Engineer: The target is a putative transcriptional regulator, a putative phage repressor from Bacteroidota: MTDLGLYLSRKSVNRSDVSRKTGISKTRLSELSNNKRTKLRANELYLIALAIDVEPCDVFKEVCKKLKLKEEN

The starting antibody Fv, with heavy (HC) and light (LC) chains each numbered sequentially: VH: QVQLVQSGAEVKKPGASVKVSCKGSGRSFLFRVIHWVRQAPGQRLEWIGEILPHKSQTKYNQKFKGRVTLTVDISASTAYMELSSLRSEDTAVYYCARQTFTFGGGFDIWGQGTLVTVSS VL: DVVMTQSPLSLPVTPGEPASISCRSSQSLVDSDGNNYLNWYLQKPGQSPQLLIYGASNRASGVPDRFSGSGSGTDFTLKISRVEAEDVGVYYCMQALQSPYTFGQGTKVEIK

The predicted pose of the binder on its target:
């Protein structure tokens, strides 16, 4: 499960409700939640955040929390 | 704090129409389904219909089809329910309610209710 | 329409004792993703309904843990482990799987 998938699961998000509100298909939402190779688009992140009444930046921070800048060698 | 504030009580004669307002707060109003439910004296709650504001999508209980119209004014964050051809059995408290984003389709925020009395 | 049937319709309770309310639907409330579209509300005297339980078993925000929901498909139960004076009112189950959404008759819980 992706970091996005875990976030949505912890909030008990209704995937069908998000799909209705955002226009993102249920199949696509499943891929974004379960397949780590599936790339999350910026517009998808924004629309999902609006559909579940959270700040887009909170979703962004959650899905990016493990990223680090590369150290110089 | 999220609230739904409804218009005040109405007294109507049979055959008239009533329009109840439901004012929401915050930007989430656009993306939440607003439901309308009524409760006649001593009766169970009865679902009237729903509206999704940003898509202007409605669904109606067929019991009220032809008599109820749900609308929204997005700029005012206000939903409206209009019920026409009123009868004495339409006397009830009318509620607006917001659907949660969680599974199960529950209504997490309710307006205070608007008493509509239909009497001759 | 999906018919929702509650029992009992009247439930006098002694404070501190448990209470249990049954809700039965005429059709399964499980959707294609495996979730139950069954919700419980409390309407306290003179107030609007408030959401207690969503999806059969999940407490809504701010709801005390003495409230619990269980069941799946067509048979659902709301339990209050120890009734308090503030718990009086009418409890409703509601299905939100099929339009029109429908409510049970209500169960009036009162202190005896």
């Amino acid at each position: 499960m992706t970091d996005l998938g875990l976030y949505l699961s912890r909030k008990s998000v209704n995937r069908s409700d998000v799909s209705r509100k955002t226009g993102i298909s249920k199949t696509r939402l499943s891929e974004l939640s379960n397949n780590k190779r599936t790339k999350l688009r910026a517009n998808e992140l924004y629309l999902i955040a609006l559909a579940i009444d959270v700040e887009p930046c909170d979703v962004f921070k959650e899905v990016c929390k493990k990223l680090k800048l590369k150290e110089e060698n | 704090q999220v609230q739904l504030v409804q218009s005040g009580a109405e007294v109507k004669k049979p055959g008239a129409s009533v329009k109840v307002s439901c004012k929401g707060s915050g930007r989430s109003f656009l993306f939440r389904v607003i439901h309308w439910v009524r409760q006649a004296p001593g009766q169970r709650l009865e679902w009237i219909g729903e509206i999704l504001p940003h898509k202007s999508q409605t669904k109606y209980n067929q019991k009220f089809k032809g008599r109820v119209t749900l609308t929204v004014d997005i700029s005012a964050s206000t939903a409206y329910m209009e019920l026409s051809s009123l009868r004495s059995e339409d006397t009830a408290v009318y509620y607006c309610a917001r659907q949660t984003f969680t599974f199960g389709g529950g209504f997490d925020i309710w307006g205070q209710g608007t008493l509509v009395t239909v009497s001759s | 329409d999906v018919v929702m049937t509650q029992s009992p319709l009247s439930l006098p309770v002694t404070p501190g004792e448990p209470a249990s309310i049954s809700c039965r639907s005429s059709q399964s409330l499980v959707d294609s993703d495996g979730n139950n579209y069954l919700n419980w509300y409390l309407q306290k005297p003179g107030q609007s309904p408030q959401l207690l339980i969503y999806g059969a078993s999940n407490r809504a925000s701010g709801v005390p843990d003495r409230f619990s929901g269980s069941g799946s498909g067509t048979d659902f139960t709301l339990k209050i482990s120890r009734v308090e004076a503030e718990d009086v009112g009418v409890y409703y189950c509601m299905q939100a799987l099929q339009s029109p959404y429908t409510f049970g008759q209500g169960t009036k819980v009162e202190i005896k």

Analyst: All structures and binding effects are computed, not measured, and may be mistaken.

Engineer: The first round pairs HC Arg27→Tyr with His54→Phe. The start has no reliable pose, so its contacts are unknown. Does this make a weaker binder?

Analyst: Yes, weaker by prediction. The variant has no clear placement to explain why.

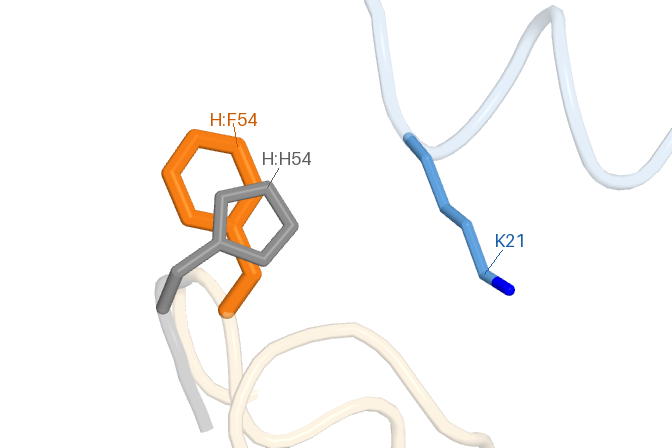
HC His54→Phe near target Lys21, with the old side chain gray, the new orange and target residues blue. Dashes in these pictures mark polar contacts in a single prediction; a bond that most other predictions lack is treated as absent in the text.

Engineer: Do HC Phe101→Trp and Thr102→Ser, in CDR-H3, improve binding?

Analyst: No, predicted binding worsens. One enlarges a ring and the other drops a methyl group, but their effects can't be separated.

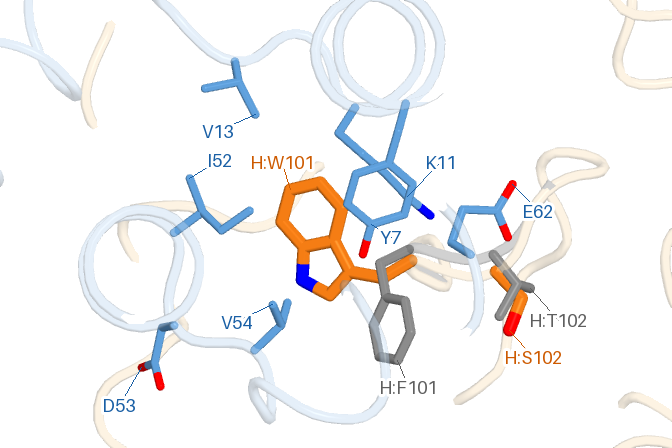
HC Phe101→Trp and Thr102→Ser near target Lys11, Val13 and Ile52, with the parent overlaid.

Engineer: Rank HC Leu52→Tyr plus His54→Glu, in CDR-H2, against the parent.

Analyst: The parent is predicted to bind more strongly. Without a dependable pose, neither the added bulk nor the charge can be blamed.

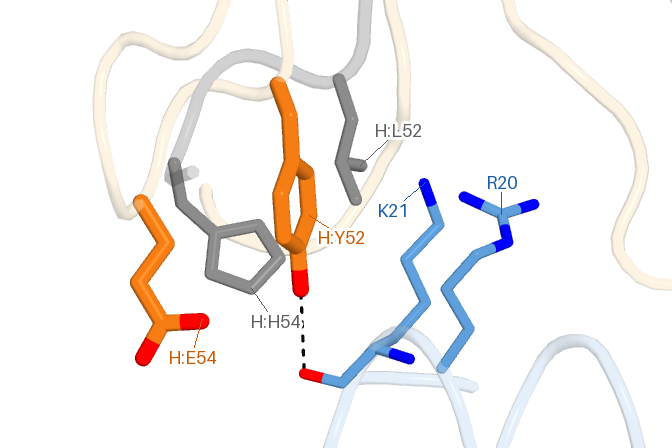
HC Leu52→Tyr and His54→Glu near target Arg20 and Lys21.

Engineer: Which way would HC Arg27→Tyr, Phe101→Tyr and Thr102→Ile move binding?

Analyst: Downward, in the prediction. The loops become more hydrophobic, but their contacts remain uncertain.

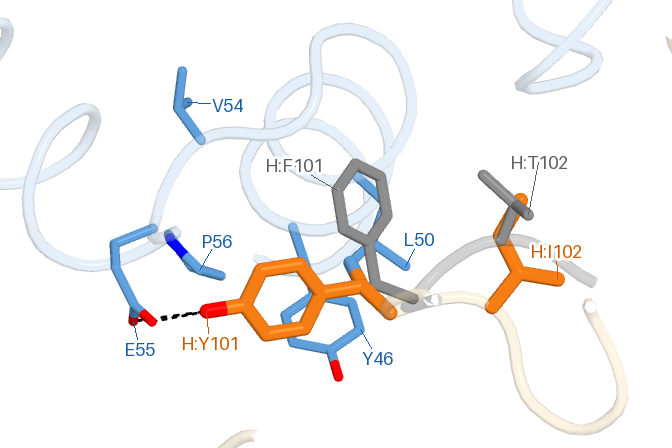
HC Phe101→Tyr and Thr102→Ile near target Tyr46 and Leu50, with the parent overlaid.

Engineer: Do HC Phe31→Val, Phe101→Gln and Phe103→Ser reduce binding?

Analyst: Yes, computed binding falls, so the start remains the parent. Three aromatic rings go, with no trustworthy pose to show which matters.

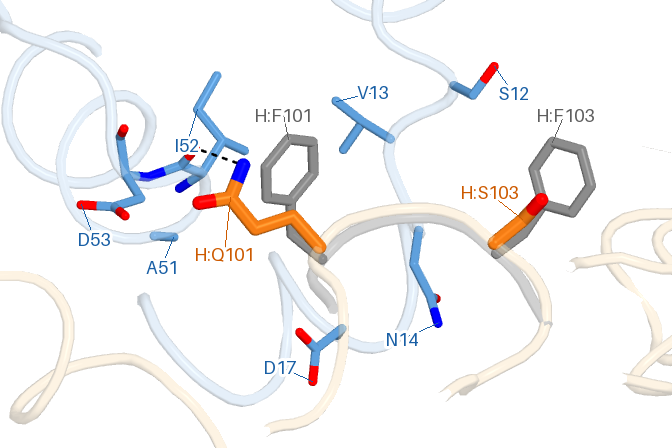
HC Phe101→Gln and Phe103→Ser near target Ser12, Asn14 and Ile52.

Engineer: Are HC Gln57→Glu, Arg98→Gln and Phe101→Gln likely to reinforce the interaction?

Analyst: Yes, reinforcement is predicted, and this becomes the parent. A clear pose appears: HC Glu57 forms a salt bridge with target Arg20, while HC Gln101 rests against target Ile52 and shares a backbone hydrogen bond with target Asn14. HC Gln98 makes no lasting contact. A less positive binder may suit this basic patch, though no single mutation earns the credit.

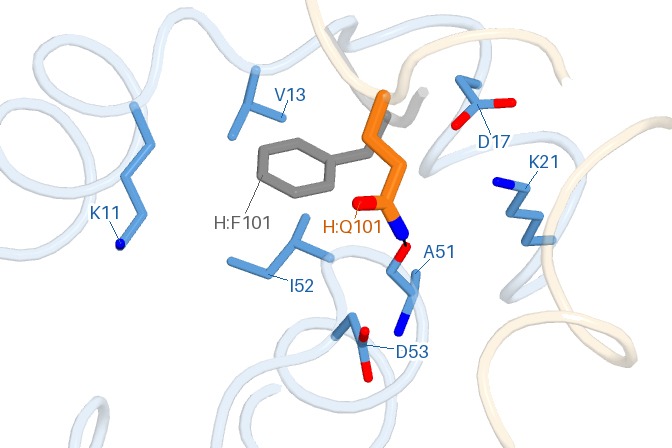
HC Phe101→Gln near target Val13 and Ile52.

Engineer: Does HC Gln101→Tyr, at that contact with target Ile52 and Asn14, make a weaker binder?

Analyst: It is predicted to be far stronger, in fact, and is carried forward. Tyrosine keeps the backbone bond and lies against target Lys11, Val13 and Ile52. Its ring probably covers this largely nonpolar surface better than glutamine can.

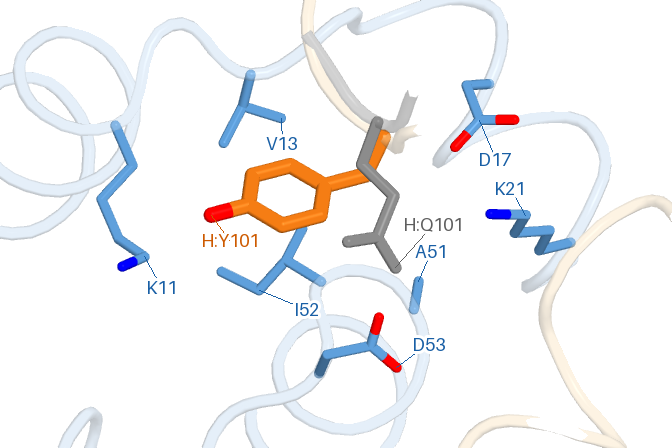
HC Gln101→Tyr near target Lys11, Val13 and Ile52.

Engineer: HC Arg27 and Glu50 form salt bridges with target Glu55 and Arg20, respectively. Do HC Arg27→His and Glu50→Tyr improve binding?

Analyst: No, modelled binding is far worse. The pose becomes uncertain, plausibly because both charge pairs are removed together.

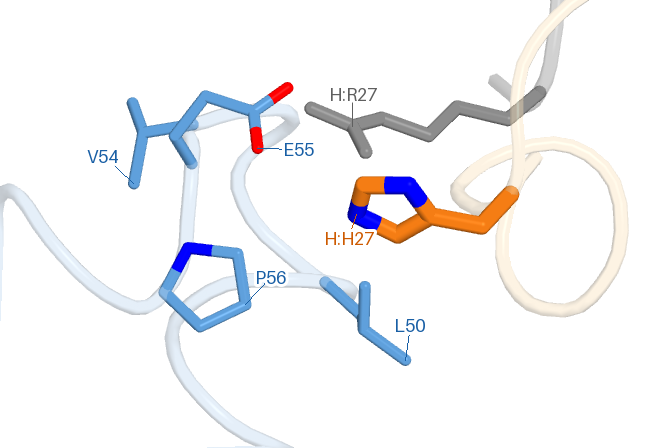
HC Arg27→His near target Glu55.

Engineer: HC His54 leans on target Lys21 and hydrogen-bonds to its backbone. Which binds more strongly, HC His54→Asp or the parent?

Analyst: The parent, by a wide predicted margin. The variant has no settled pose. An acid beside lysine sounds attractive, but short aspartate may be unable to replace the ring's packing and hydrogen bond.

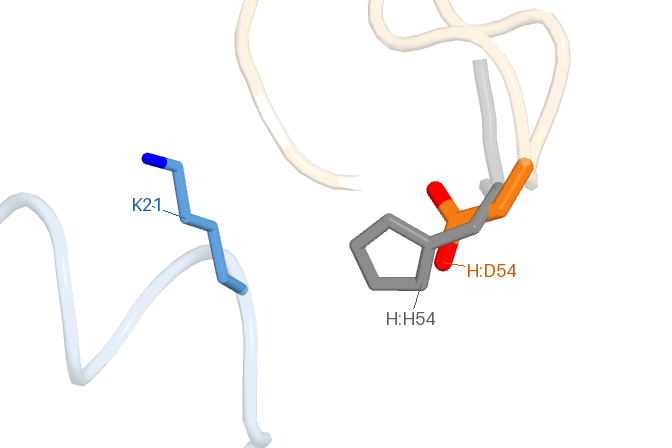
HC His54→Asp near target Lys21, overlaid on the parent's pose.

Engineer: HC Leu52 sits against target Arg20 and Lys21. Where would HC Leu52→Asn move binding?

Analyst: Sharply downward, by prediction, with no reliable pose. Arginine and lysine have long hydrocarbon stems, which probably suit leucine better than a small polar amide.

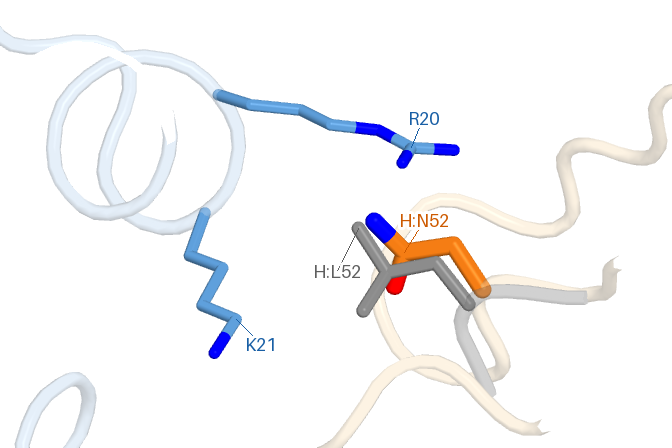
HC Leu52→Asn near target Arg20 and Lys21, overlaid on the parent's pose.

Engineer: HC Ser28 grazes target Asp53, HC Phe31 contacts target Lys21 and Leu50, and HC Tyr101 covers the patch around target Val13. Do HC Ser28→Ala, Phe31→Asn and Tyr101→Phe reduce binding?

Analyst: Yes, predicted binding drops greatly, and the placement is unclear. Losing the ring at HC 31 or the hydroxyl at HC 101 could matter, but neither is isolated.

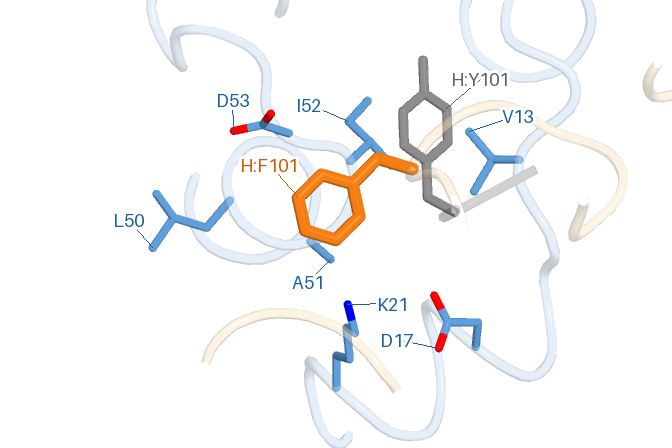
HC Tyr101→Phe near target Val13, Asp17 and Ile52.

Engineer: HC Arg27 pairs with target Glu55, HC Lys55 hydrogen-bonds to target Arg20's backbone, and LC Asp33 brushes target Arg15. Would HC Arg27→Gly, HC Lys55→Glu and LC Asp33→Glu reinforce the interaction?

Analyst: No, it is expected to be badly undermined. No firm pose remains, perhaps because a salt bridge and a hydrogen-bond donor disappear together.

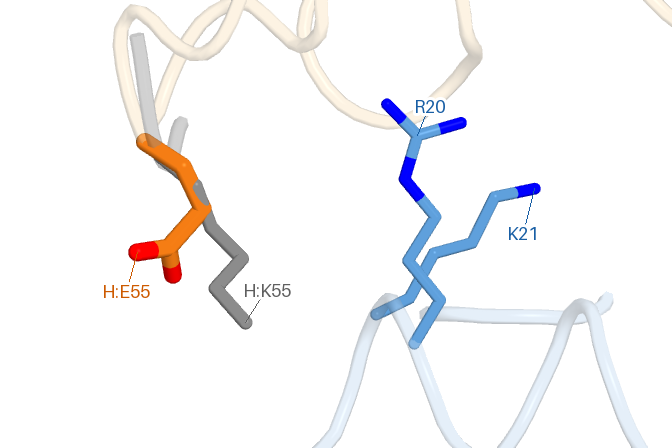
HC Lys55→Glu near target Arg20 and Lys21, overlaid on the parent's pose.

Engineer: Back to the histidine against target Lys21: does HC His54→Tyr make a weaker binder?

Analyst: Yes, it is predicted to be weaker. Tyrosine keeps both the packing and the hydrogen bond, so the contacts don't explain the loss.

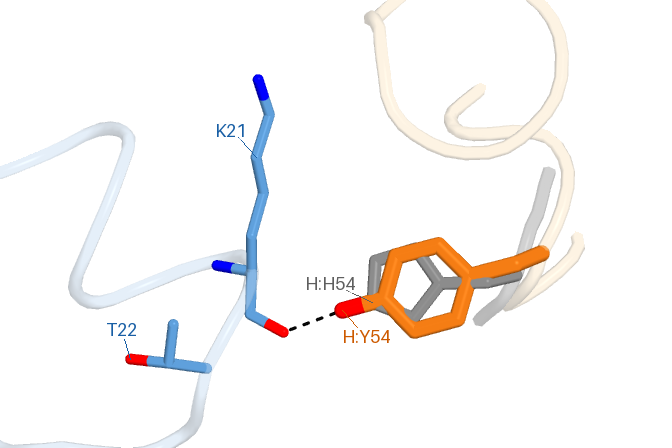
HC His54→Tyr near target Lys21 and Thr22.

Engineer: HC Arg27→Lys, Phe31→Pro and Tyr101→Thr replace residues touching target Glu55, Leu50 and the Val13 patch, respectively. Do they improve binding?

Analyst: No, computed binding is much worse, and the pose is unresolved. Lysine preserves the charge, but two rings vanish and proline constrains the backbone; any of the mutations could contribute.

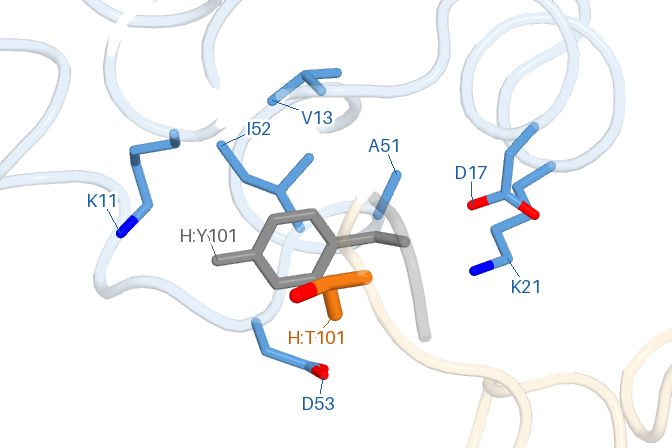
HC Tyr101→Thr near target Val13 and Ile52, overlaid on the parent's pose.

Engineer: HC Arg32 forms a salt bridge with target Asp53. How does HC Arg32→Asn rank against the parent?

Analyst: The parent is predicted to bind far more strongly. The variant can't be placed reliably, probably because short, neutral asparagine cannot maintain that bridge.

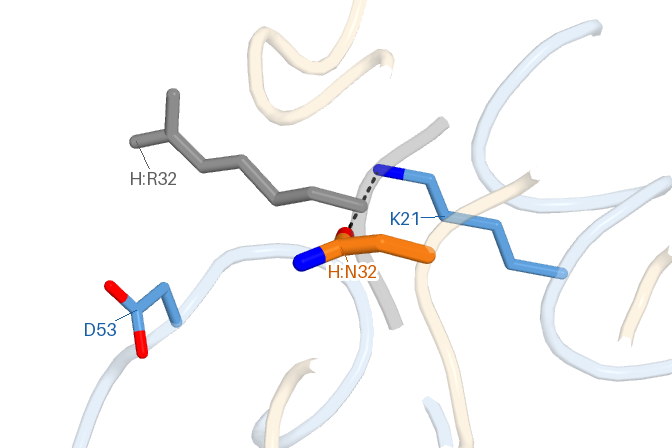
HC Arg32→Asn near target Lys21 and Asp53.

Engineer: HC Thr102 touches target Ser12, and LC Tyr37 hydrogen-bonds to target Asn14. Which way would HC Thr102→His with LC Tyr37→Phe move binding?

Analyst: Upward, in the prediction, making this the parent. HC His102 still touches target Ser12, LC Phe37 packs against target Asn14 without the hydrogen bond, and HC Tyr101 loses contact with target Lys11. The rings may fit this target loop better, but the contacts offer no clear explanation.

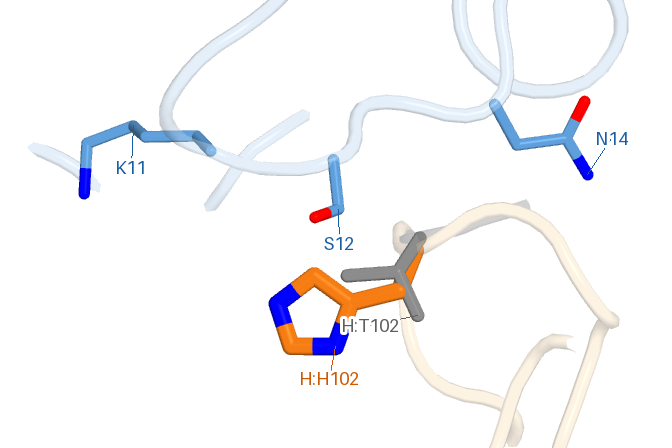
HC Thr102→His near target Lys11, Ser12 and Asn14.

Engineer: HC His102 touches target Ser12, while HC Phe103 lies against target Ser12 and Asn14, bonding backbone to backbone with the serine. Do HC His102→Asn and Phe103→Asn reduce binding?

Analyst: No, predicted binding holds about level, and the parent stays. HC Asn102 and Asn103 hydrogen-bond to the backbones of target Lys11 and Val13, respectively. The existing backbone bond and the contact with target Asn14 survive. The new bonds may offset lost packing against target Ser12, including that from LC Tyr54.

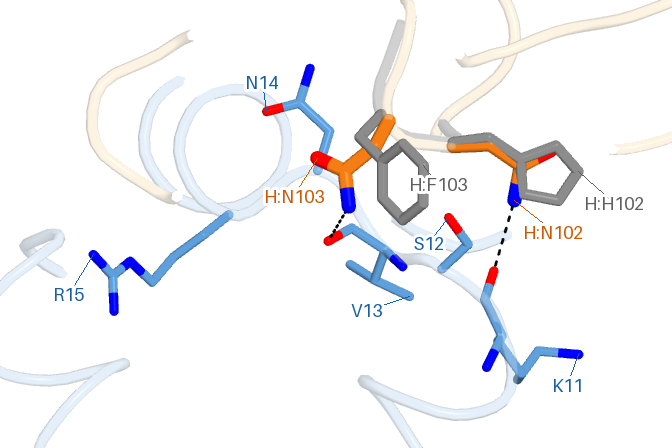
HC His102→Asn and Phe103→Asn near target Lys11, Ser12, Val13 and Asn14.

Engineer: HC Val33 only skims target Asp17, Arg20 and Lys21. Is HC Val33→Lys likely to reinforce the interaction?

Analyst: No, it is predicted to be severely undermined, leaving no dependable pose. Despite the nearby aspartate, lysine probably crowds the site and repels the two basic residues.

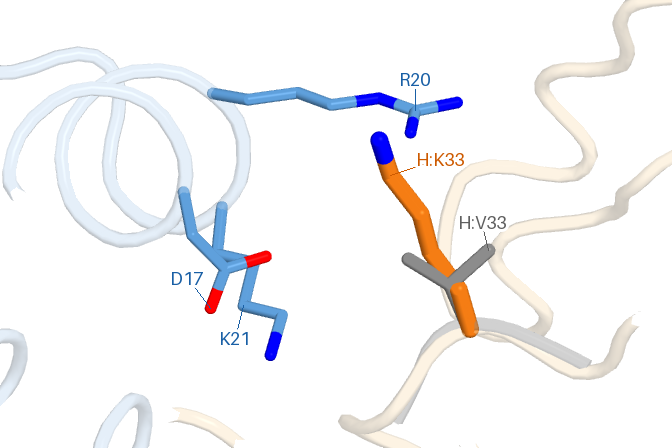
HC Val33→Lys near target Asp17, Arg20 and Lys21, overlaid on the parent's pose.

Engineer: Which design ranks best overall?

Analyst: The one carrying HC Gln57→Glu, Arg98→Gln, Phe101→Tyr and Thr102→His with LC Tyr37→Phe, predicted to bind far better than the start: VH: QVQLVQSGAEVKKPGASVKVSCKGSGRSFLFRVIHWVRQAPGQRLEWIGEILPHKSETKYNQKFKGRVTLTVDISASTAYMELSSLRSEDTAVYYCAQQTYHFGGGFDIWGQGTLVTVSS VL: DVVMTQSPLSLPVTPGEPASISCRSSQSLVDSDGNNFLNWYLQKPGQSPQLLIYGASNRASGVPDRFSGSGSGTDFTLKISRVEAEDVGVYYCMQALQSPYTFGQGTKVEIK

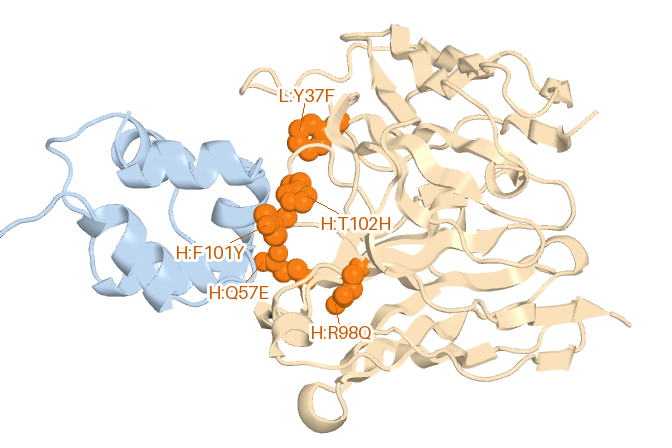
The final complex, target pale blue and binder pale orange, with side chains that differ from the start as orange spheres.

Engineer: What does this target want from a binder?

Analyst: The predictions favor tyrosine at HC 101 over target Val13 and Ile52, with backbone bonds from HC 101 and 103 to target Asn14 and Ser12. HC 102 and 103 accept either rings or a pair of asparagines.

They also favor matched charges: HC Glu50 and Glu57 for target Arg20, HC Arg32 for target Asp53, HC Arg27 for target Glu55, and LC Asp33 for target Arg15. Around target Arg20 and Lys21, they prefer nonpolar leucine at HC 52, histidine at HC 54 and small, uncharged valine at HC 33.

They argue against asparagine at HC 32 or 52, aspartate or tyrosine at HC 54, and lysine at HC 33. Replacing HC Arg27, Phe31, Glu50 or Lys55 also looks risky, though that evidence comes only from combined mutations.